Researcher: The target is a tetrapyrrole methylase domain-containing protein from Bacteroidota.

Target sequence: MNGQLYLIPAPIGANPTTNTLTPHGLEMVRQLRYFAVENARSARRYLSALGMPVPITELSVELVDKNTDVASLPSILAPVLAGSSMGIISEAGCPGIADPGALLVELAHAEGIEVIPLPGPSSILMALMASGLNGQSFAFNGYLPIERGERRHRLRELEGRATREGQTQAFIETPYRNDKLLEEILQSLRPATRLTIAYGIDTKGGWIRTRSVSDWRRAKPNLGKVPTVFAIL

Starting minibinder: MDIVEEFKRFLEEKGPSLETLKALKMVAEDAFRFIYKLEKKMRASGSGDEELLEEIREARRIVFRILFVLDMMMKRAEEEEKRKR

A model of the two together, with the target as the first chain:
């Protein structure tokens, strides 16, 4: 009989253990001995903070990131086929699991392994919920292009989709580029377009606000290196 | 009996060396990468041949299960070598 595959929420703010897992989710994670993770250092630190009942060195922690050979994924899932349950720990803030992590979940479904997402925070959904934008039709677009010309084109394309479809367009940037992205949003998009800035979600100094582009131009915030989610409609 | 169970029975009867199992695993890994690349190319092309795509997915599933059997056999072979020491 197969084990189960648990999708474990990753921390998105300060005090990760108090804000990330329900008591039931924590109990389930503490029973696991096998993990597939996007970042081994962060995952071991997180598991240690959760108070695992065995030393972290006794846990099986397999790295599954963008550099992982897809042919290794069957071997990574082998304990689950043998009856042991496994947890997947992703990087915080993104609802879509990046490849090859998404392929790992696809292979689990193909083998009839039950996939169980544990309840926990999602910075994208939290930004959307607090935005006042359309929450019933939205798209998460991940990171925008690095090249300025391509990024400007993509921003205008997303604005066009938002207007035509009544669909909220959400996206992110690396924290150290957030201020540059905000400048480009305010320069490139129409004055009436609504922009949500979800700054430092689940932190003491965090805030979420929605204003028109024209209103933001009058009082542009400094985002610094703090994780931020953007959404437009 | 399906082909993966026949393969498992064959390996149990032959008792191949750990070296042989590792070589078989390398071949199966190459097959898995090839099938995965082929599947991606077909989806990106938009050809729409759903029957062919499903056959490719079945082949991927078969190779996935073969890799699982090889991992199990390698663990058995490793434990046997330890007992001989």
């Amino acid at each position: 009989m197969n084990g189960q595959l648990y999708l474990i929420p990753a921390p998105i703010g300060a005090n990760p253990t108090t804000n990330t897992l329900t008591p039931h989710g924590l109990e389930m994670v503490r029973q696991l001995r096998y993990f597939a993770v996007e970042n081994a250092r962060s995952a071991r630190r997180y598991l240690s903070a959760l108070g695992m009942p065995v030393p972290i060195t006794e846990l099986s922690v397999e790295l599954v990131d963008k550099n992982t050979d897809v042919a290794s994924l069957p071997s990574i899932l082998a304990p689950v086929l043998a009856g042991s349950s496994m947890g997947i720990i992703s990087e915080a803030g993104c609802p879509g699991i990046a490849d090859p992590g998404a392929l790992l979940v696809e292979l689990a479904h193909a083998e009839g392994i039950e996939v169980i997402p544990l309840p926990g925070p999602s910075s994208i959904l939290m930004a959307l919920m607090a935005s006042g934008l359309n929450g019933q039709s939205f798209a998460f677009n991940g990171y925008l292009p690095i090249e300025r010309g391509e990024r400007r084109h993509r921003l205008r394309e997303l604005e066009g989709r938002a207007t035509r479809e009544g669909q909220t367009q959400a996206f992110i940037e690396t924290p150290y580029r957030n201020d540059k992205l905000l400048e480009e949003i305010l320069q490139s998009l129409r004055p009436a377009t609504r922009l949500t800035i979800a700054y430092g979600i689940d932190t003491k100094g965090g805030w979420i606000r929605t204003r028109s582009v024209s209103d933001w131009r009058r009082a542009k915030p400094n985002l610094g290196k703090v994780p931020t989610v953007f959404a437009i409609l | 009996m399906d082909i993966v169970e026949e393969f498992k029975r064959f390996l149990e009867e032959k008792g191949p060396s750990l070296e042989t199992l590792k070589a078989l695993k390398m071949v199966a890994e190459d097959a898995f990468r090839f099938i995965y690349k082929l599947e991606k190319k077909m989806r990106a092309s938009g050809s729409g041949d759903e029957e062919l795509l499903e056959e490719i997915r079945e082949a991927r599933r078969i190779v996935f299960r073969i890799l699982f059997v090889l991992d199990m056999m390698m663990k058995r072979a490793e434990e046997e070598e330890k007992r001989k020491r």

Modeller: Every structure and effect described here comes from computational prediction, not measurement.

Researcher: The first round edits the binder with p.Arg33Asn and p.Arg60Tyr. Arg33 forms a salt bridge with target Asp69, and Arg60 with target Glu106. What happens?

Modeller: Computed binding drops sharply. Asn33 and Tyr60 hydrogen-bond to the same respective partners, and Tyr60 lies against target Leu103 and Leu107. Neutral groups probably replace the charge pairs poorly, though the edits' effects cannot be separated.

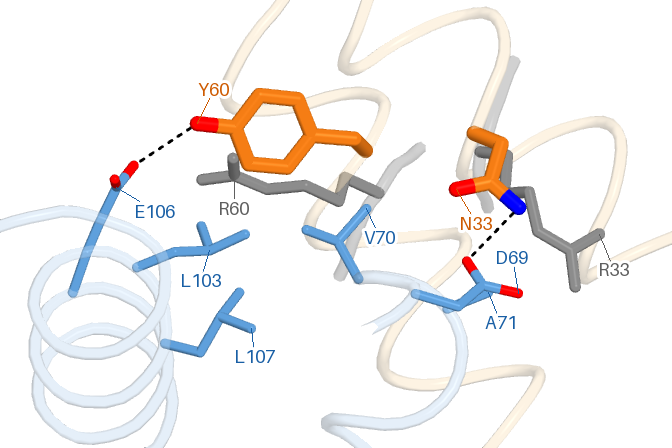
Binder edits p.Arg33Asn and p.Arg60Tyr near target Asp69 and Glu106, with old side chains gray, new ones orange and target residues blue. Dashes in these pictures mark polar contacts in a single prediction; a bond that most other predictions lack is treated as absent in the text.

Researcher: What about p.Arg43Phe with p.Phe64Lys? Binder Arg43 grazes target Glu106, while Phe64, on helix 3, nestles among target Pro74, Leu77, Leu81, Leu107 and Glu111.

Modeller: The pair is predicted to destabilize the complex greatly. No reliable binding arrangement emerges, so new contacts are unknown. Placing a lysine charge in that mostly hydrophobic pocket is a plausible cause.

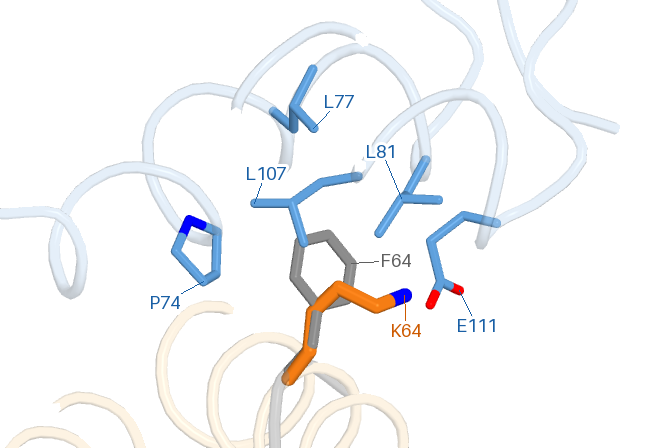
The p.Phe64Lys variant laid onto the earlier pose, near target Pro74, Leu77, Leu81 and Leu107.

Researcher: Next come p.Phe32Tyr and p.Tyr36Glu, on binder helix 2. Phe32 touches target Val70, Ala71, Pro74 and Leu107, and Tyr36 covers target Val70 and Leu103.

Modeller: Computed binding falls steeply, and the binder again cannot be placed with confidence. Both edits add polarity against a greasy surface, which probably cannot repay the cost of shedding water.

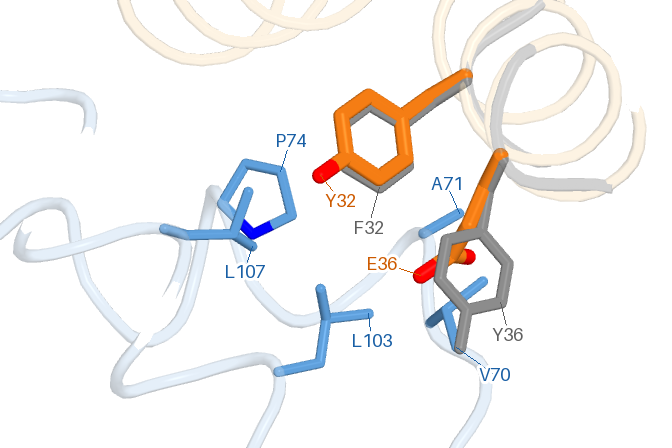
The p.Phe32Tyr and p.Tyr36Glu variant laid onto the earlier pose, near target Val70, Pro74 and Leu103.

Researcher: And p.Phe32Tyr with p.Asp71Thr? Binder Asp71 hydrogen-bonds to target Ser75.

Modeller: Computed binding goes down. Thr71 keeps that bond, but Tyr32 loses target Pro74 and Leu107, and binder Arg65 loses its salt bridge to target Glu111. The ring's added hydroxyl may push it out of its hydrophobic seat.

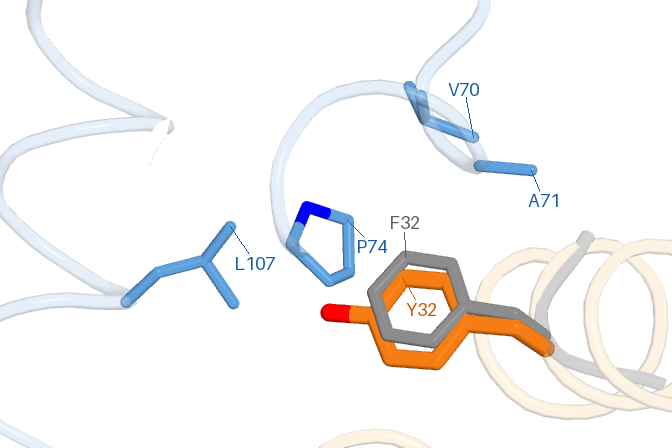
Binder edit p.Phe32Tyr beside target Val70, Ala71, Pro74 and Leu107.

Researcher: How about p.Tyr36Phe and p.Leu67Lys? Binder Tyr36 rests on target Val70 and Leu103, and Leu67 on target Pro74.

Modeller: Together they are predicted to destabilize the complex severely. Both new residues keep those contacts, although binder Lys25 loses its hydrogen bond to target Ser75. Lysine may be a poor neighbour for the nonpolar proline ring, but this round does not isolate it.

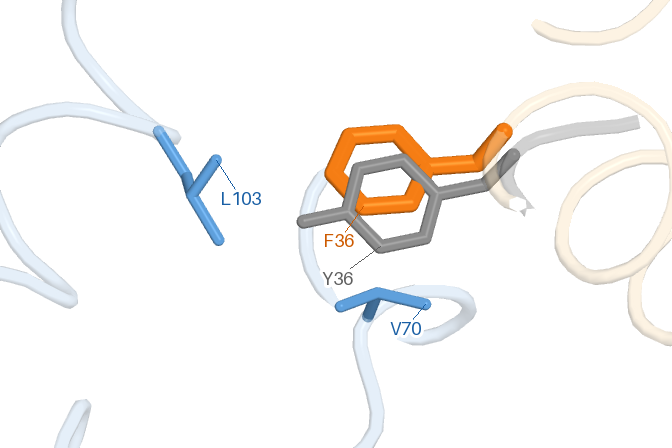
Binder edit p.Tyr36Phe beside target Val70 and Leu103.

Researcher: Still from the starting design, take p.Arg65Asn and p.Phe68Leu. Binder Arg65 pairs with target Glu111, and Phe68 leans on target Ala78 and Leu81.

Modeller: Computed binding goes up, making this the running best. Leu68 keeps both contacts and also reaches target Pro74. Asn65 only brushes target Glu111, and binder Lys25 loses its hydrogen bond. A smaller aliphatic side chain may fit better at 68, though either edit could be responsible.

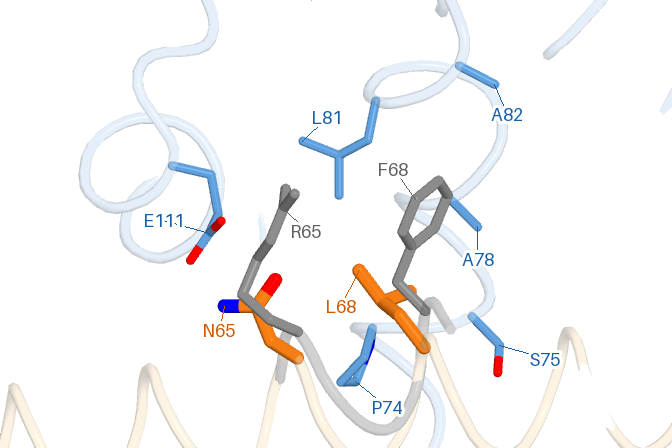
Binder edits p.Arg65Asn and p.Phe68Leu near target Pro74, Ala78, Leu81 and Glu111.

Researcher: With binder Leu68 now touching target Pro74, Ala78 and Leu81, what does p.Leu68Val do?

Modeller: It is predicted to stabilize the complex and is carried forward. Val68 touches the same residues, while binder Asp71 settles against target Ser75. The shorter side chain may let the helices sit more snugly together.

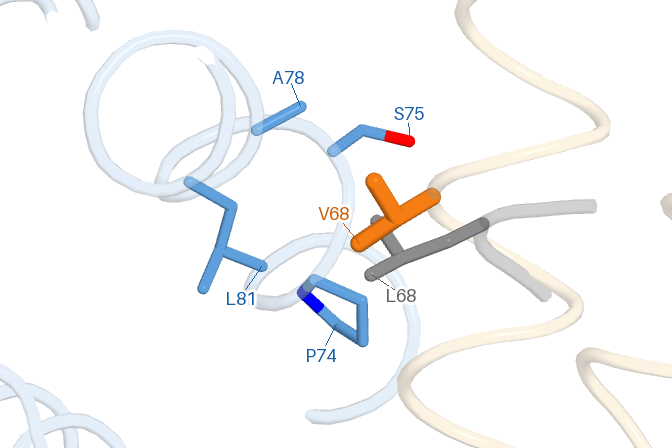
Binder edit p.Leu68Val facing target Pro74, Ser75, Ala78 and Leu81.

Researcher: Then p.Arg60His with p.Asp71Ala? Binder Arg60 pairs with target Glu106 and touches Leu107, while Asp71 bonds to target Ser75.

Modeller: Computed binding plunges. His60 loses the salt bridge and only skims target Leu107, and the new alanine cannot make the side-chain hydrogen bond. Binder Arg43, which bridges to target Glu106 in the running best, also lets go. These polar losses probably add up.

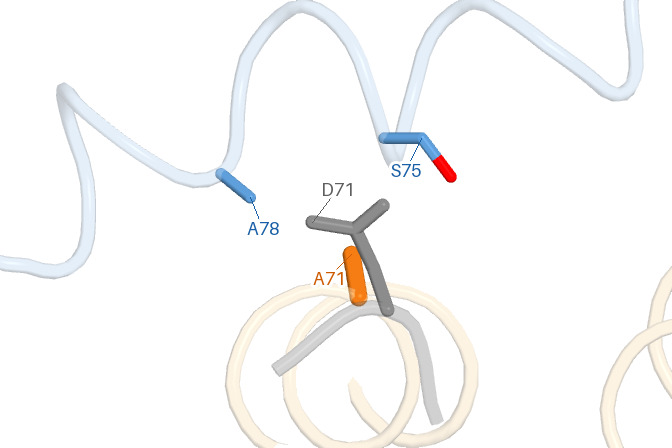
Binder edit p.Asp71Ala near target Ser75 and Ala78.

Researcher: What of p.Phe64Met alone, where the binder's ring fills the pocket lined by target Leu77, Leu81 and Leu107?

Modeller: It is predicted to destabilize the complex. Met64 retains target Pro74, Leu77 and Glu111 but misses Leu81 and Leu107. Methionine is hydrophobic, yet apparently too narrow to span the pocket.

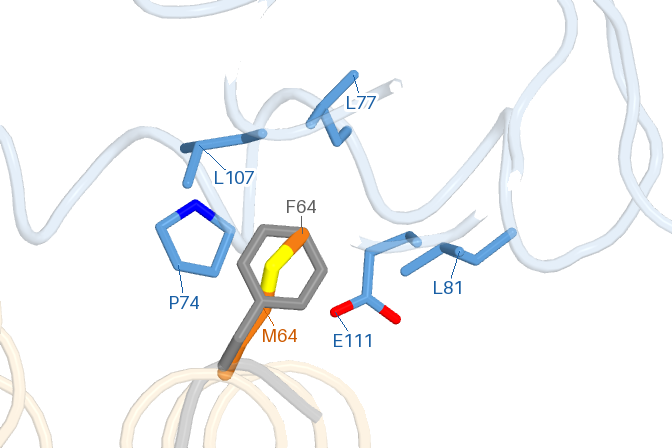
Binder edit p.Phe64Met among target Pro74, Leu77, Leu81, Leu107 and Glu111.

Researcher: And p.Tyr36Phe by itself, at the ring covering target Val70 and Leu103?

Modeller: Computed binding is essentially unchanged, so Tyr36 stays. Phe36 makes the same contacts, suggesting the hydroxyl is dispensable. That points to p.Leu67Lys as the trouble in the earlier pair, although the background differs.

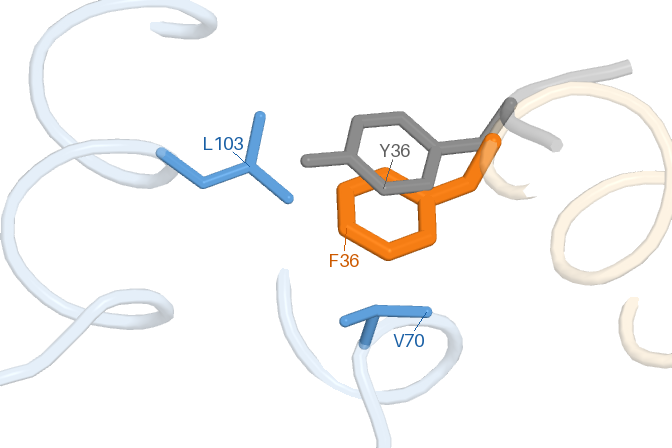
Binder edit p.Tyr36Phe facing target Val70 and Leu103.

Researcher: Binder Lys40, on helix 2, has no lasting contact with the target. What follows from p.Lys40Arg?

Modeller: Computed binding holds about level, and the edit is not kept. Arg40 gains a salt bridge to target Glu106, perhaps redundant because binder Arg43 and Arg60 already engage that charge.

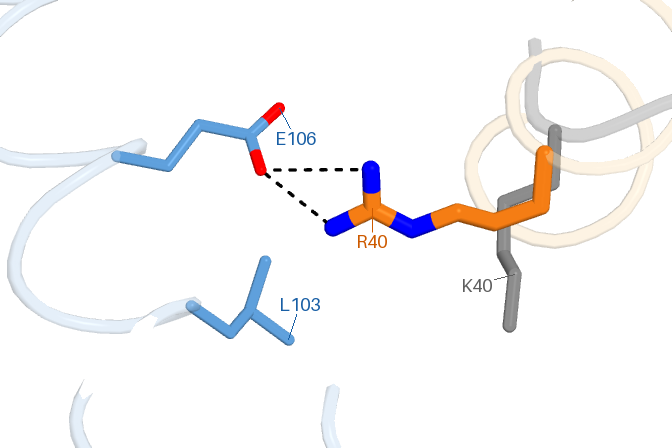
Binder edit p.Lys40Arg near target Leu103 and Glu106.

Researcher: Next are p.Arg43Leu and p.Leu67Gln. Binder Arg43 pairs with target Glu106, and Leu67 sits against target Pro74.

Modeller: Computed binding declines. Leu43 makes no stable contact. Gln67 still meets target Pro74, but binder Val68 no longer does, even as binder Lys25 regains its hydrogen bond. Either the lost bridge or the polarity at 67 could be the cause.

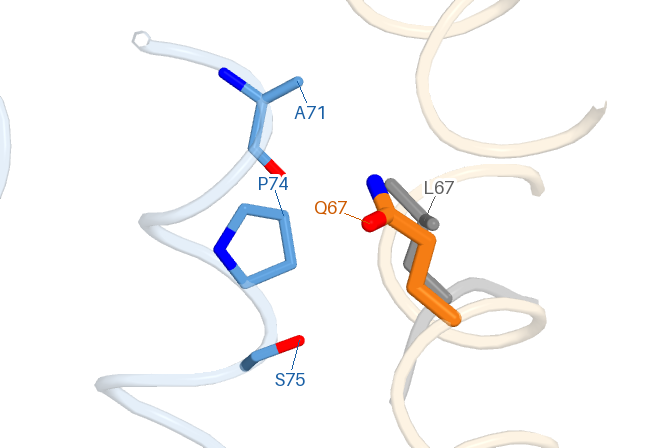
Binder edit p.Leu67Gln beside target Ala71, Pro74 and Ser75.

Researcher: How does p.Arg33Gln fare? Binder Arg33 bridges to target Asp69 and touches target Ala71.

Modeller: It is predicted to destabilize the complex greatly. Gln33 makes only glancing contact with target Asp69, Val70 and Ala71. Since the edit stands alone, arginine's charge and reach appear important here.

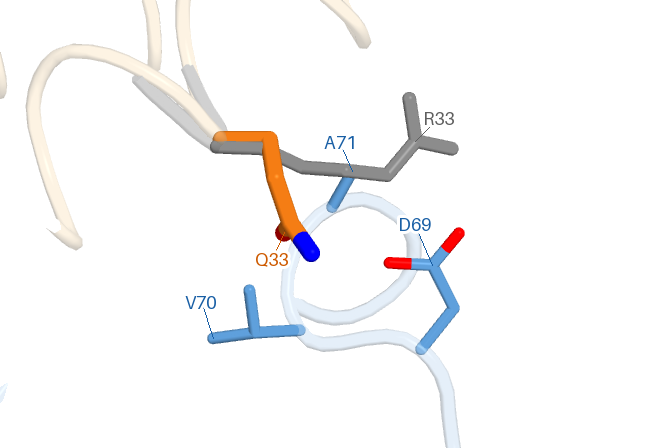
Binder edit p.Arg33Gln near target Asp69, Val70 and Ala71.

Researcher: What about p.Phe64Ile, replacing the binder ring in the target's leucine-lined pocket?

Modeller: Computed binding goes far down. Ile64 keeps target Pro74 and Glu111 but reaches none of the leucines. Binder Arg60 switches from target Glu106 to Glu111, while binder Lys40 takes up Glu106. An underfilled pocket probably unsettles the surrounding interface.

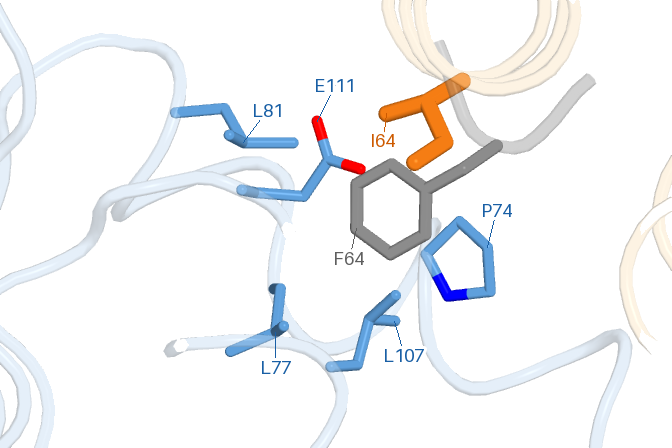
Binder edit p.Phe64Ile among target Pro74, Leu77, Leu81, Leu107 and Glu111.

Researcher: And p.Phe64Val, in that same pocket?

Modeller: This too brings a large fall in computed binding. Val64 misses the target leucines, binder Tyr36 loses target Leu103, and binder Arg60 loses its bridge. Hydrophobicity without the ring's breadth seems insufficient.

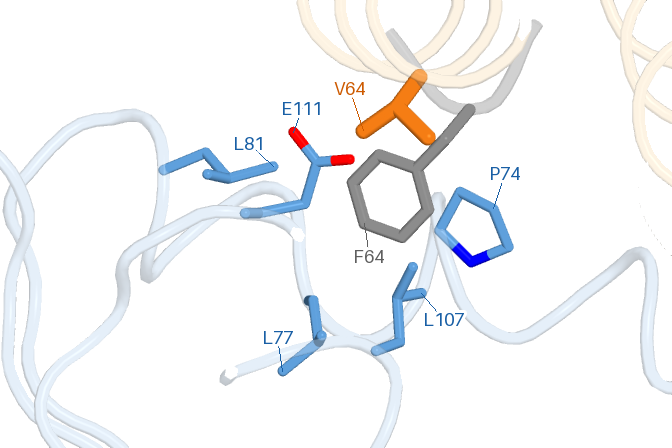
Binder edit p.Phe64Val facing target Pro74, Leu77, Leu81, Leu107 and Glu111.

Researcher: Consider p.Ala28Gly with p.Val68Ala. Binder Ala28 has no consistent target partner, while Val68 meets target Pro74, Ala78 and Leu81.

Modeller: The pair is predicted to destabilize the complex. Ala68 reaches only target Ala78, and Gly28 gains no contact. Alanine is probably too small for this patch, and glycine may also loosen helix 2.

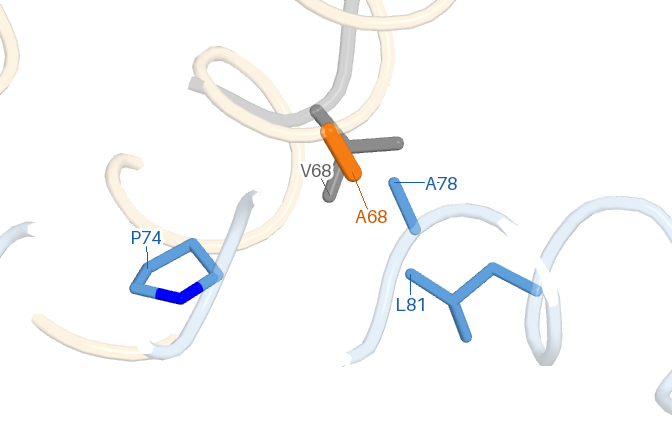
Binder edit p.Val68Ala beside target Pro74, Ala78 and Leu81.

Researcher: What do p.Leu67Ile and p.Asp71Thr do? Binder Leu67 touches target Pro74, and Asp71 hydrogen-bonds to target Ser75.

Modeller: Computed binding rises, and both edits enter the running best. Ile67 stays on target Pro74, while Thr71 keeps the bond and adds contact with target Ala78. Binder Lys25 bonds to target Ser75 again, and binder Met72 now meets target Leu81 and Ala82. Threonine may suit this spot by offering both a hydroxyl and a methyl group. It also appears in the unfavorable pair with p.Phe32Tyr, however, and neither edit here is tested alone.

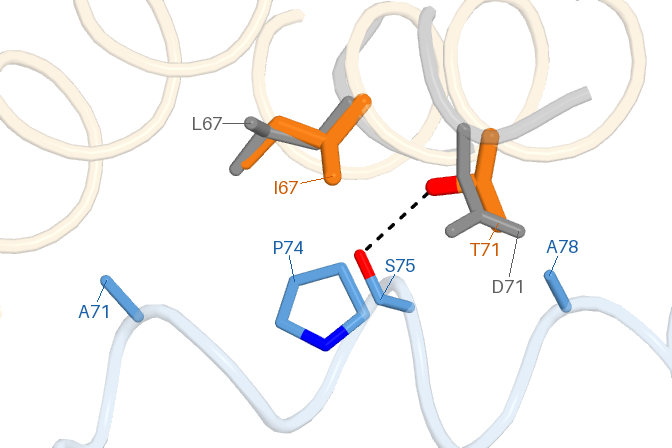
Binder edits p.Leu67Ile and p.Asp71Thr near target Pro74, Ser75 and Ala78.

Researcher: And p.Arg43Pro, at the helix 2 arginine that pairs with target Glu106?

Modeller: Computed binding stays about the same, and Arg43 is retained. Pro43 has no persistent target contact, so that bridge seems expendable, which casts suspicion on p.Leu67Gln in the earlier pair. Proline usually disrupts helices, and the contacts do not explain why it is tolerated.

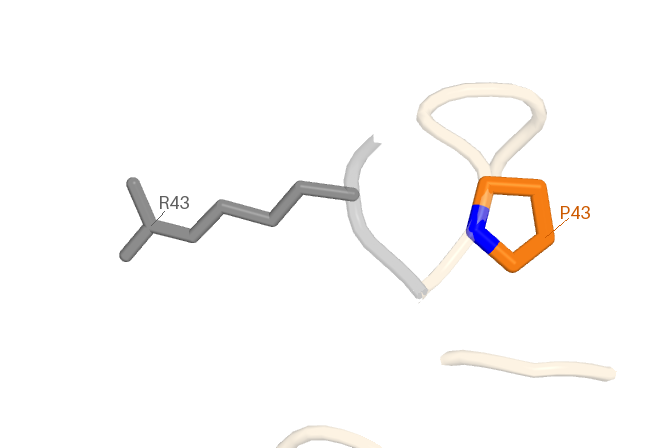
Binder edit p.Arg43Pro, with the old binder laid onto the new pose and no target residue near enough to draw.

Researcher: Which design is best overall?

Modeller: The one carrying p.Arg65Asn, p.Leu67Ile, p.Phe68Val and p.Asp71Thr relative to the start. Its computed binding is far above the starting design's, and its interface is predicted with confidence.

Final sequence: MDIVEEFKRFLEEKGPSLETLKALKMVAEDAFRFIYKLEKKMRASGSGDEELLEEIREARRIVFNIIVVLTMMMKRAEEEEKRKR

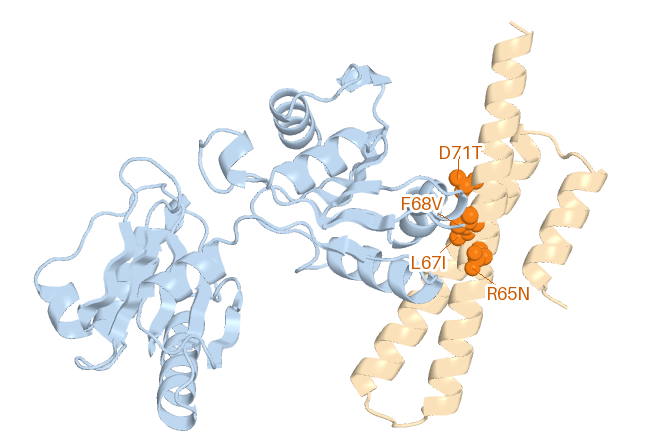
The whole final complex, with the target pale blue, the binder pale orange and side chains that differ from the start as orange spheres.

Researcher: So what does this target want from a binder?

Modeller: The predictions favor a hydrophobic centre with closely matched side-chain sizes. Binder Phe64 spans target Leu77, Leu81 and Leu107, where methionine, isoleucine and valine all fall short. Binder Phe32 and either tyrosine or phenylalanine at 36 cover the surface around target Val70. At binder position 68, valine is preferred to leucine, with alanine probably too small, and position 67 appears to suit an aliphatic residue against target Pro74.

Around that centre, they favor binder Arg33 opposite target Asp69, probably Arg60 opposite target Glu106, and a hydrogen-bonding residue such as Thr71 opposite target Ser75. Further bridges to target Glu106 from binder positions 40 or 43 add little computed binding. They argue against shrinking binder Phe64 or neutralizing Arg33 and, on the weaker evidence of paired edits, against adding polarity at binder positions 32 and 67 or charge at 36 and 64.